Side-chain edits in a nanobody designed against a DUF2188 domain-containing protein

The target was a small protein containing DUF2188, a domain of unknown function, and the sequence used may cover only one domain. The binder was a 115-residue nanobody (VHH). All structures and outcomes below were computed, and no binding was measured.

Target sequence: MTEIHYGVVRVAGRWRLIGQGLNLDSYDSRKAATRAALRLTSFASGLGVPVDLHVQDENGGLRRKRISLGGRA

Starting nanobody sequence: EVQLVESGGGLVQTGDSLRLSCAASGSISSSAIMAWFRQAPGKQRELVARVFGNGNTNYADFAKVRFTISRDTAKQTVYLQMSSLRPEDTAVYYCAVLDGIRGYWGQGTQVTVSS

Predicted complex (target, then binder):
Amino acid sequence: MTEIHYGVVRVAGRWRLIGQGLNLDSYDSRKAATRAALRLTSFASGLGVPVDLHVQDENGGLRRKRISLGGRA
Amino acid sequence: EVQLVESGGGLVQTGDSLRLSCAASGSISSSAIMAWFRQAPGKQRELVARVFGNGNTNYADFAKVRFTISRDTAKQTVYLQMSSLRPEDTAVYYCAVLDGIRGYWGQGTQVTVSS
Repeated sequence: MTEIHYGVVRVAGRWRLIGQGLNLDSYDSRKAATRAALRLTSFASGLGVPVDLHVQDENGGLRRKRISLGGRA
Repeated sequence: EVQLVESGGGLVQTGDSLRLSCAASGSISSSAIMAWFRQAPGKQRELVARVFGNGNTNYADFAKVRFTISRDTAKQTVYLQMSSLRPEDTAVYYCAVLDGIRGYWGQGTQVTVSS
């Protein structure tokens, strides 16, 4: 089963929401980017696709947050 | 900005067929995931079927035999062919598209199946 991967990472002073394509969204804070990422993962999980969300911590490490919200949208 | 427009809903009788269409205005990637959901009165919205960019499909159990999802990538349109309709299929049917980090919902089209 194909998994969807999203990331919340800090690049060039901005927090970025990224996926597997070229598009990204940018935010002023990790909190804002993470909130947008959670809305996106909820939508994707509603399609029944496994979703992994990776969020960069204060030390630059990526923390995996495996999200499975079921069929509710 | 992308907008999804559903069509093809209506009032039909038990045993009839219907074809729903959902066209995206604005550009979406050919790799976008397109799907149909439905919501009956008093119930939660539920996935009916989805089609991936590579053409692979997946169906809810209730839809596996009677419904077929398909897409026309050139027209940016997803279809739901519904056969042998039953009163329990009565619902608002919603189109959904996930295009990378962009998620979209349509406004829905009513399907009503009389006994």

Residues were numbered sequentially along each chain, without an antibody numbering scheme. The site on the target comprised a largely hydrophobic helical face (R39, L40, F43, A44, G46, L47), strand residues (I4, Y6, L17, I18, D25) and loop residues (T2, G19, N23, L24, G48, V49). Each variant was made from the running best, initially the starting design, and compared with it.

Variant 1. Following R102->Q in CDR3, the complex showed severely impaired predicted binding. Binder R102 had formed a salt bridge with target D25, whereas the glutamine variant could not be placed confidently on the target. Glutamine can donate hydrogen bonds but carries no charge, so the charge pairing probably helped to anchor the loop. The edit was discarded.

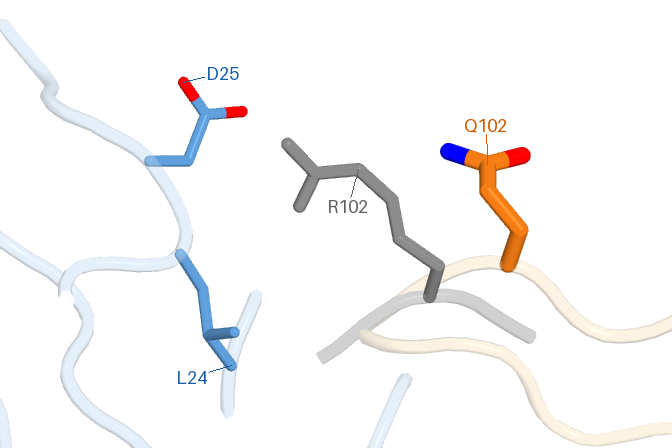
R102->Q near target L24 and D25, with the old side chain in gray, the new one in orange and target residues in blue. Throughout, dashed lines are the polar contacts of just the one model drawn; the text goes by what most predictions agree on, which may be fewer bonds.

Variant 2. Benchmarked against the running best, the F52->Y variant ranked about equally for predicted binding. In CDR2, F52 had only grazed target V49, while the tyrosine packed against it. The added hydroxyl found no hydrogen-bond partner on the target, and the closer contact brought no evident benefit. F52 was retained.

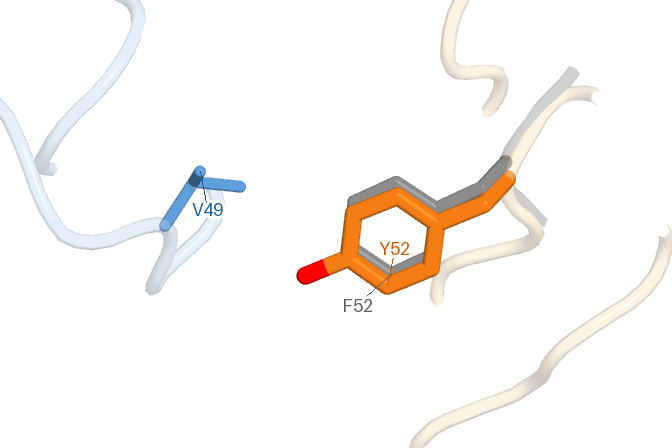
F52->Y beside target V49.

Variant 3. When A96->V was introduced at the base of CDR3, the modelled complex was much weaker. The alanine had lightly touched target F43 and L47, and with valine no reliable binding mode emerged. A branched side chain may have crowded the approach of the target helix or disturbed the base of the loop. The edit was not kept.

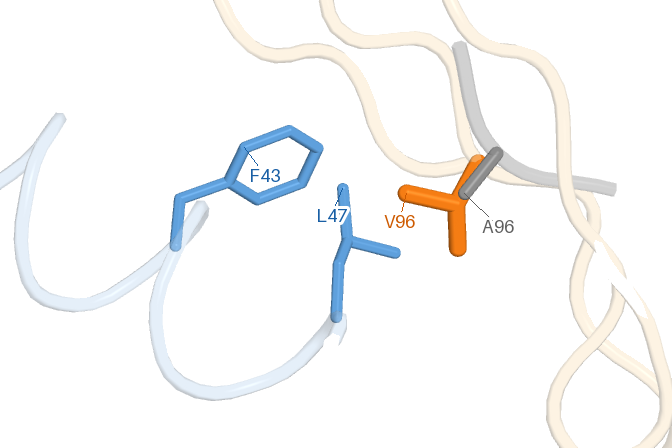
A96->V with target F43 and L47.

Variant 4. The paired L98->V and I101->W changes in CDR3 greatly hurt predicted binding. Binder L98 had rested on target F43, A44 and L47, and binder I101 had nestled among target Y6, I18, N23, L24, D25 and L40. The variant's placement was uncertain. Valine shortened one hydrophobic anchor while tryptophan greatly enlarged the other, and either could have spoiled the fit. Both were dropped.

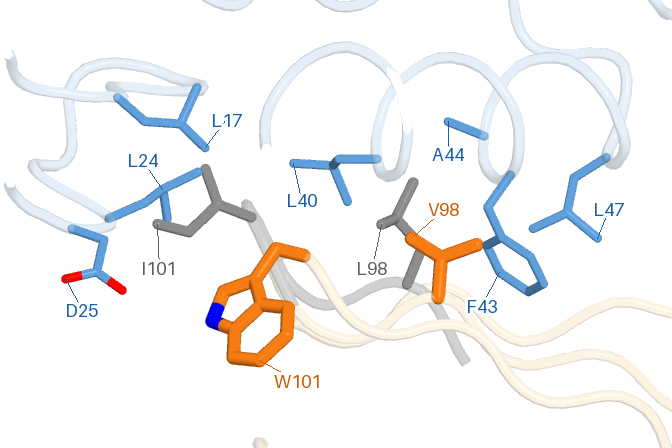
L98->V and I101->W among target L17, L24, D25, L40, F43, A44 and L47.

Variant 5. For I33->V in CDR1 together with G103->P in CDR3, the model expected binding to fall. Binder I33 had packed on target L47, but the shorter valine only brushed L47 and V49. Proline pressed on target L40 and F43, where glycine had scarcely reached F43. Binder A96 also gained packing on target F43, and binder L98 on target V49. However, the backbone hydrogen bond to target Y6 passed from binder G100 to I101, which lost its packing on target N23 and L40. The loop had apparently shifted, perhaps because proline restricts the backbone, although the effects of the two edits could not be separated. Neither was kept.

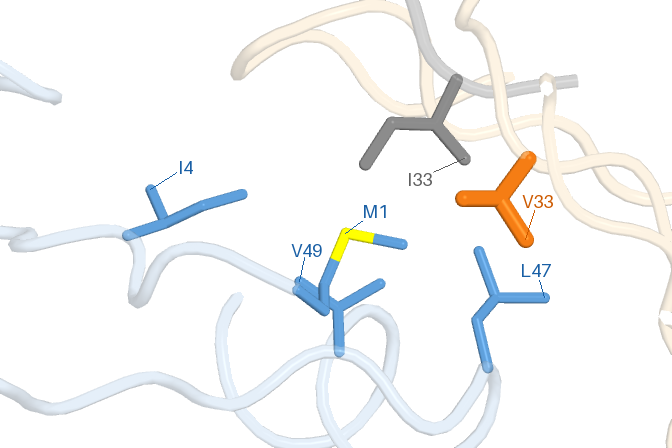
The I33->V edit with target M1, I4, L47 and V49.

Variant 6. Following L98->I in CDR3, predicted binding was sharply impaired. The leucine had fitted against target F43, A44 and L47, and its isomer gave no dependable arrangement of the complex. Isoleucine is similarly hydrophobic but branches nearer the backbone, as does the valine of variant 4. This suggested that the helical face selected for shape as well as hydrophobicity. L98 remained.

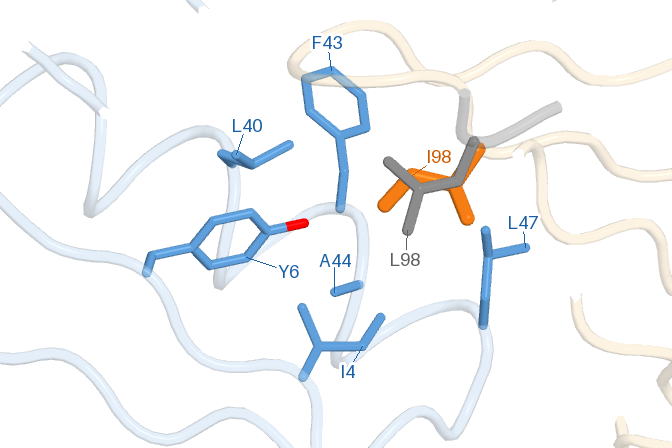
L98->I with target I4, Y6, L40, F43, A44 and L47.

Variant 7. Against the running best, the V97->Y variant ranked lower for predicted binding. This CDR3 valine had made only marginal contact with target F43, and the tyrosine variant was not confidently positioned. So slight a contact did not explain the loss, which may have arisen from an effect on the loop's own structure. The edit was discarded.

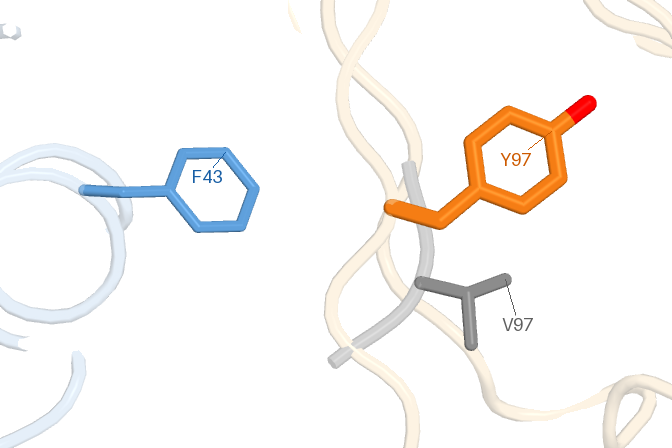
V97->Y near target F43.

Variant 8. When A96->Y was introduced, the complex was predicted to be far weaker. Alanine's light contacts with target F43 and L47 gave way to a complex with no well-defined geometry. As with valine, the likely difficulty was fitting a larger side chain between the base of CDR3 and the target helix. Alanine was retained.

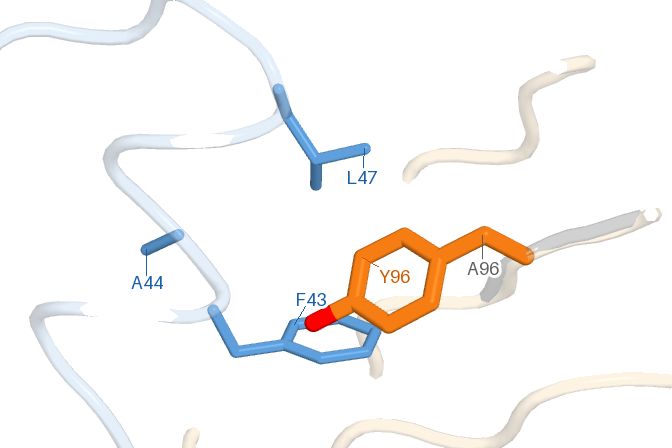
A96->Y, laid onto the earlier design's pose, with target F43, A44 and L47.

Variant 9. The G100->T change in CDR3 hurt predicted binding. Binder G100 had made a backbone hydrogen bond to target Y6, and the threonine variant could not be docked with confidence. Glycine permits backbone angles and close approaches that a branched residue resists, and the loop may have needed that freedom. The edit was not carried forward.

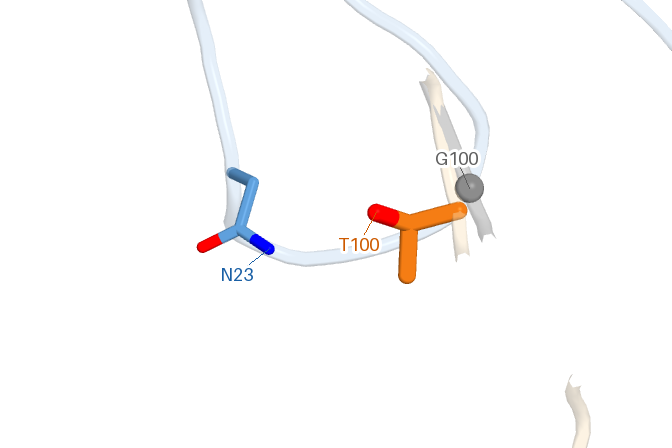
G100->T, laid onto the earlier design's pose, near target N23.

Variant 10. For A96->S combined with G103->F, the model expected binding to fall steeply. Both original CDR3 residues had skimmed target F43, with A96 also near target L47, and the variant had no trustworthy placement. Serine put a polar group beside a hydrophobic surface, while phenylalanine added bulk where there had been no side chain. The loss could not be assigned to either edit, and both were dropped.

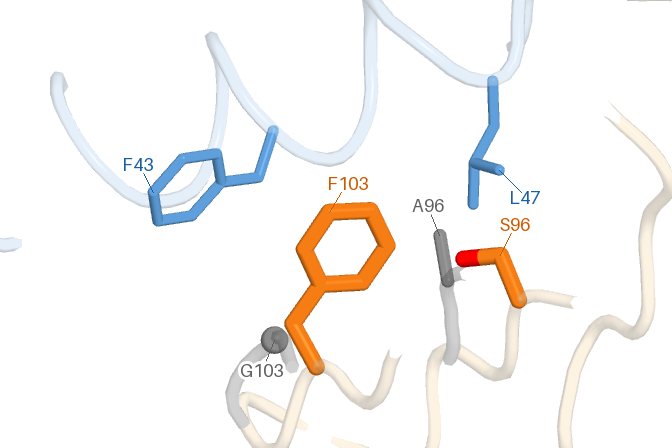
A96->S and G103->F with target F43 and L47.

Variant 11. Following I101->L in CDR3, the complex showed impaired predicted binding. Isoleucine had contacted target Y6, I18, N23, L24, D25 and L40. Leucine kept only L24 of these and lay against target I4 and Q20 instead, while the backbone hydrogen bond from binder G100 to target Y6 disappeared. The branching of isoleucine therefore seemed important for seating the loop tip. I101 was kept.

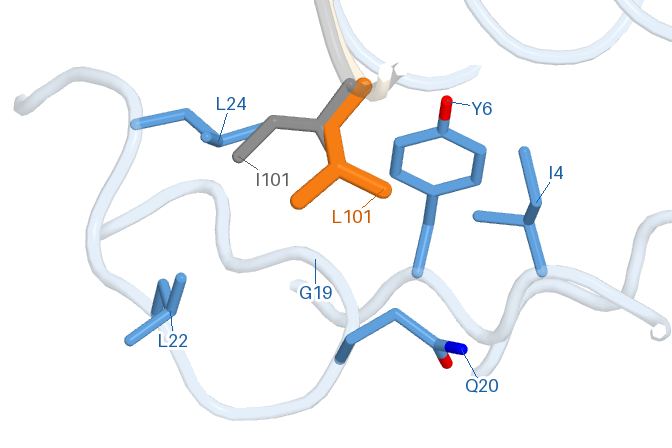
I101->L, with the old binder laid onto the new pose, among target I4, Y6, G19, Q20, L22 and L24.

Variant 12. Benchmarked against the running best, the variant with F52->M and N54->D in CDR2 ranked higher for predicted binding. Methionine packed on target V49, which phenylalanine had only grazed, and position 54 had no persistent target contact before or after. Binder R50 also gained packing on V49, and the binder's framework L47 met the target's L47. A flexible methionine may have let the neighbouring surface settle closer, since tyrosine had reached V49 without benefit, but neither edit was tested alone. Both were carried into the new running best.

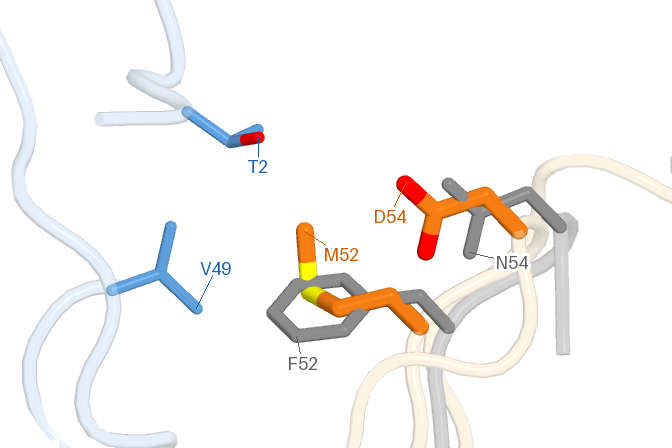
F52->M and N54->D with target T2 and V49.

Variant 13. When N58->L was introduced in CDR2, the modelled complex was tighter. Asparagine had lain at the edge of contact with target G48, whereas leucine packed on it. Binder R50 moved its packing from target V49 to target L47. Glycine leaves its backbone exposed, and a nonpolar side chain could plausibly cover it at less cost in desolvation than an amide. This variant became the running best.

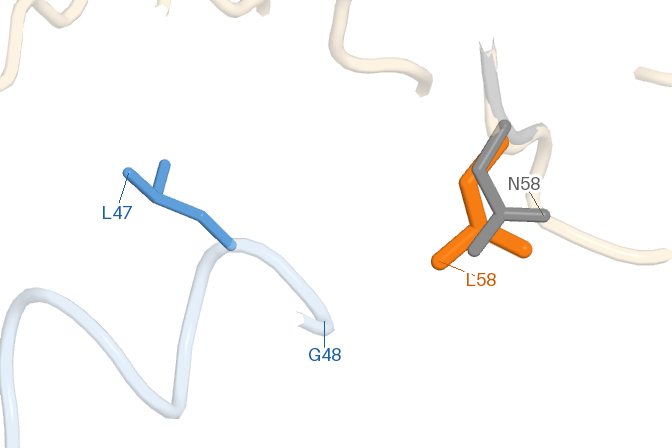
N58->L with target L47 and G48.

Variant 14. The G103->Y change in CDR3 helped predicted binding. Glycine had hardly touched target F43, but tyrosine packed on both L40 and F43, and binder A96 now packed on F43 too. The ring probably covered hydrophobic helix surface that had been left open. Proline had reached the same residues in variant 5, and phenylalanine had been tried in variant 10, but each came with a second edit and an earlier background, so those losses did not exclude a ring here. Y103 was carried forward.

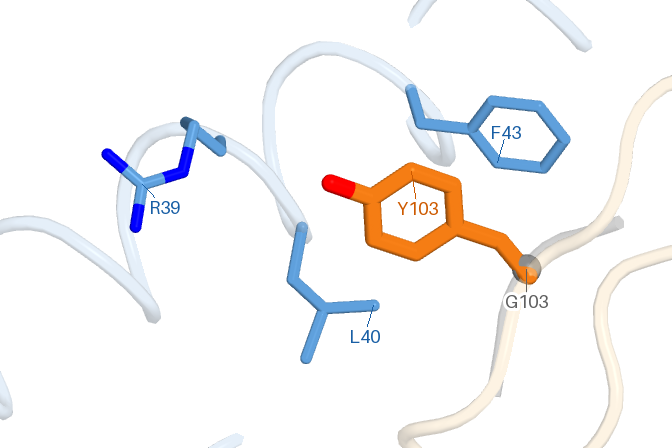
G103->Y with target R39, L40 and F43.

Variant 15. For D54->S in CDR2, the model expected binding to hold about level. Neither residue made a lasting contact with the target. The negative charge thus appeared dispensable, which hinted, without proving, that methionine had mattered more in variant 12. D54 stayed in the running best.

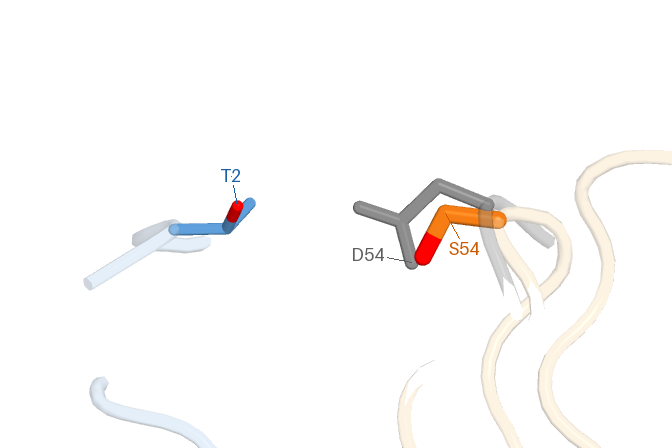
D54->S near target T2.

Variant 16. Following A96->L, the complex showed impaired predicted binding. Alanine had packed on target F43, and leucine reached both F43 and L47. Elsewhere, binder I33 left target L47 for I4, binder L58 lost target G48, and binder R102 gained packing on target N23. The larger side chain apparently made room for itself by displacing the binder, in keeping with the earlier signs of limited space at this position. The edit was discarded.

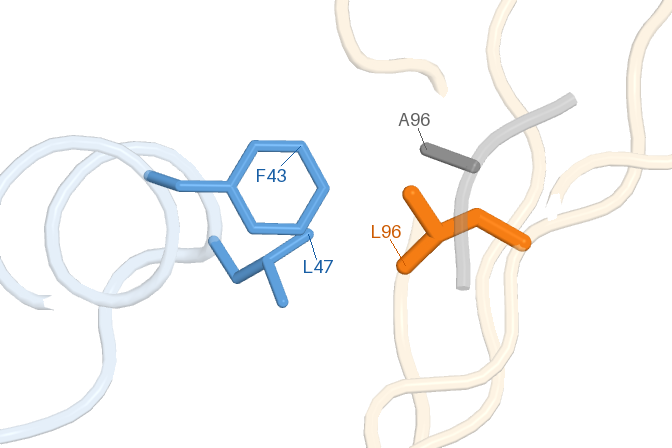
A96->L with target F43 and L47.

The best design overall was variant 14, which carried F52->M, N54->D, N58->L and G103->Y. It ranked far above the starting design for predicted binding, and its interface was modelled with confidence.

Final nanobody sequence: EVQLVESGGGLVQTGDSLRLSCAASGSISSSAIMAWFRQAPGKQRELVARVMGDGNTLYADFAKVRFTISRDTAKQTVYLQMSSLRPEDTAVYYCAVLDGIRYYWGQGTQVTVSS

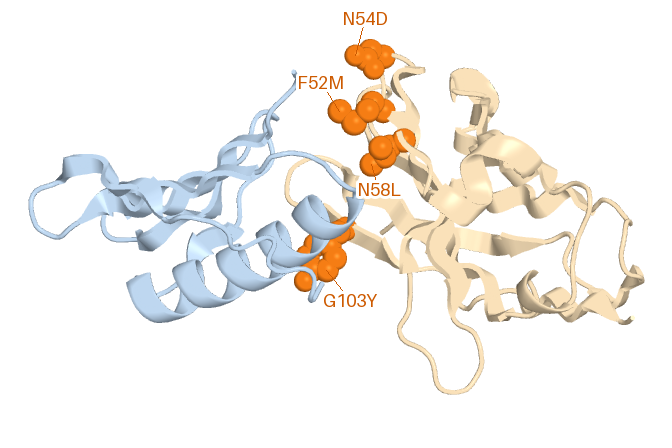
The final complex, with the target in pale blue, the binder in pale orange and side chains that differ from the start as orange spheres.

The predictions favored a binder that covered the target's helical face with closely fitted hydrophobic side chains. In CDR3, this meant leucine at 98 against target F43, A44 and L47, tyrosine at 103 over target L40 and F43, and a small alanine at 96. The loop tip was best served by glycine at 100 for the backbone hydrogen bond to target Y6, isoleucine at 101 between the target's strands and helix, and positively charged arginine at 102 opposite target D25.

Around this core, binder I33, F37 and L47 enclosed target L47, binder W105 lay on target F43, and binder R50 hydrogen-bonded to the backbone of target L47 and G48. Nonpolar leucine was favored at 58, over target G48. Methionine at 52 accompanied a gain but was not a firm contact in the final model, and position 54 accepted aspartate or serine. The predictions argued against added bulk at 96, 97 or 100, loss of the charge at 102, and even isomeric swaps at 98 or 101. Added contacts were favored only where these anchors stayed in place.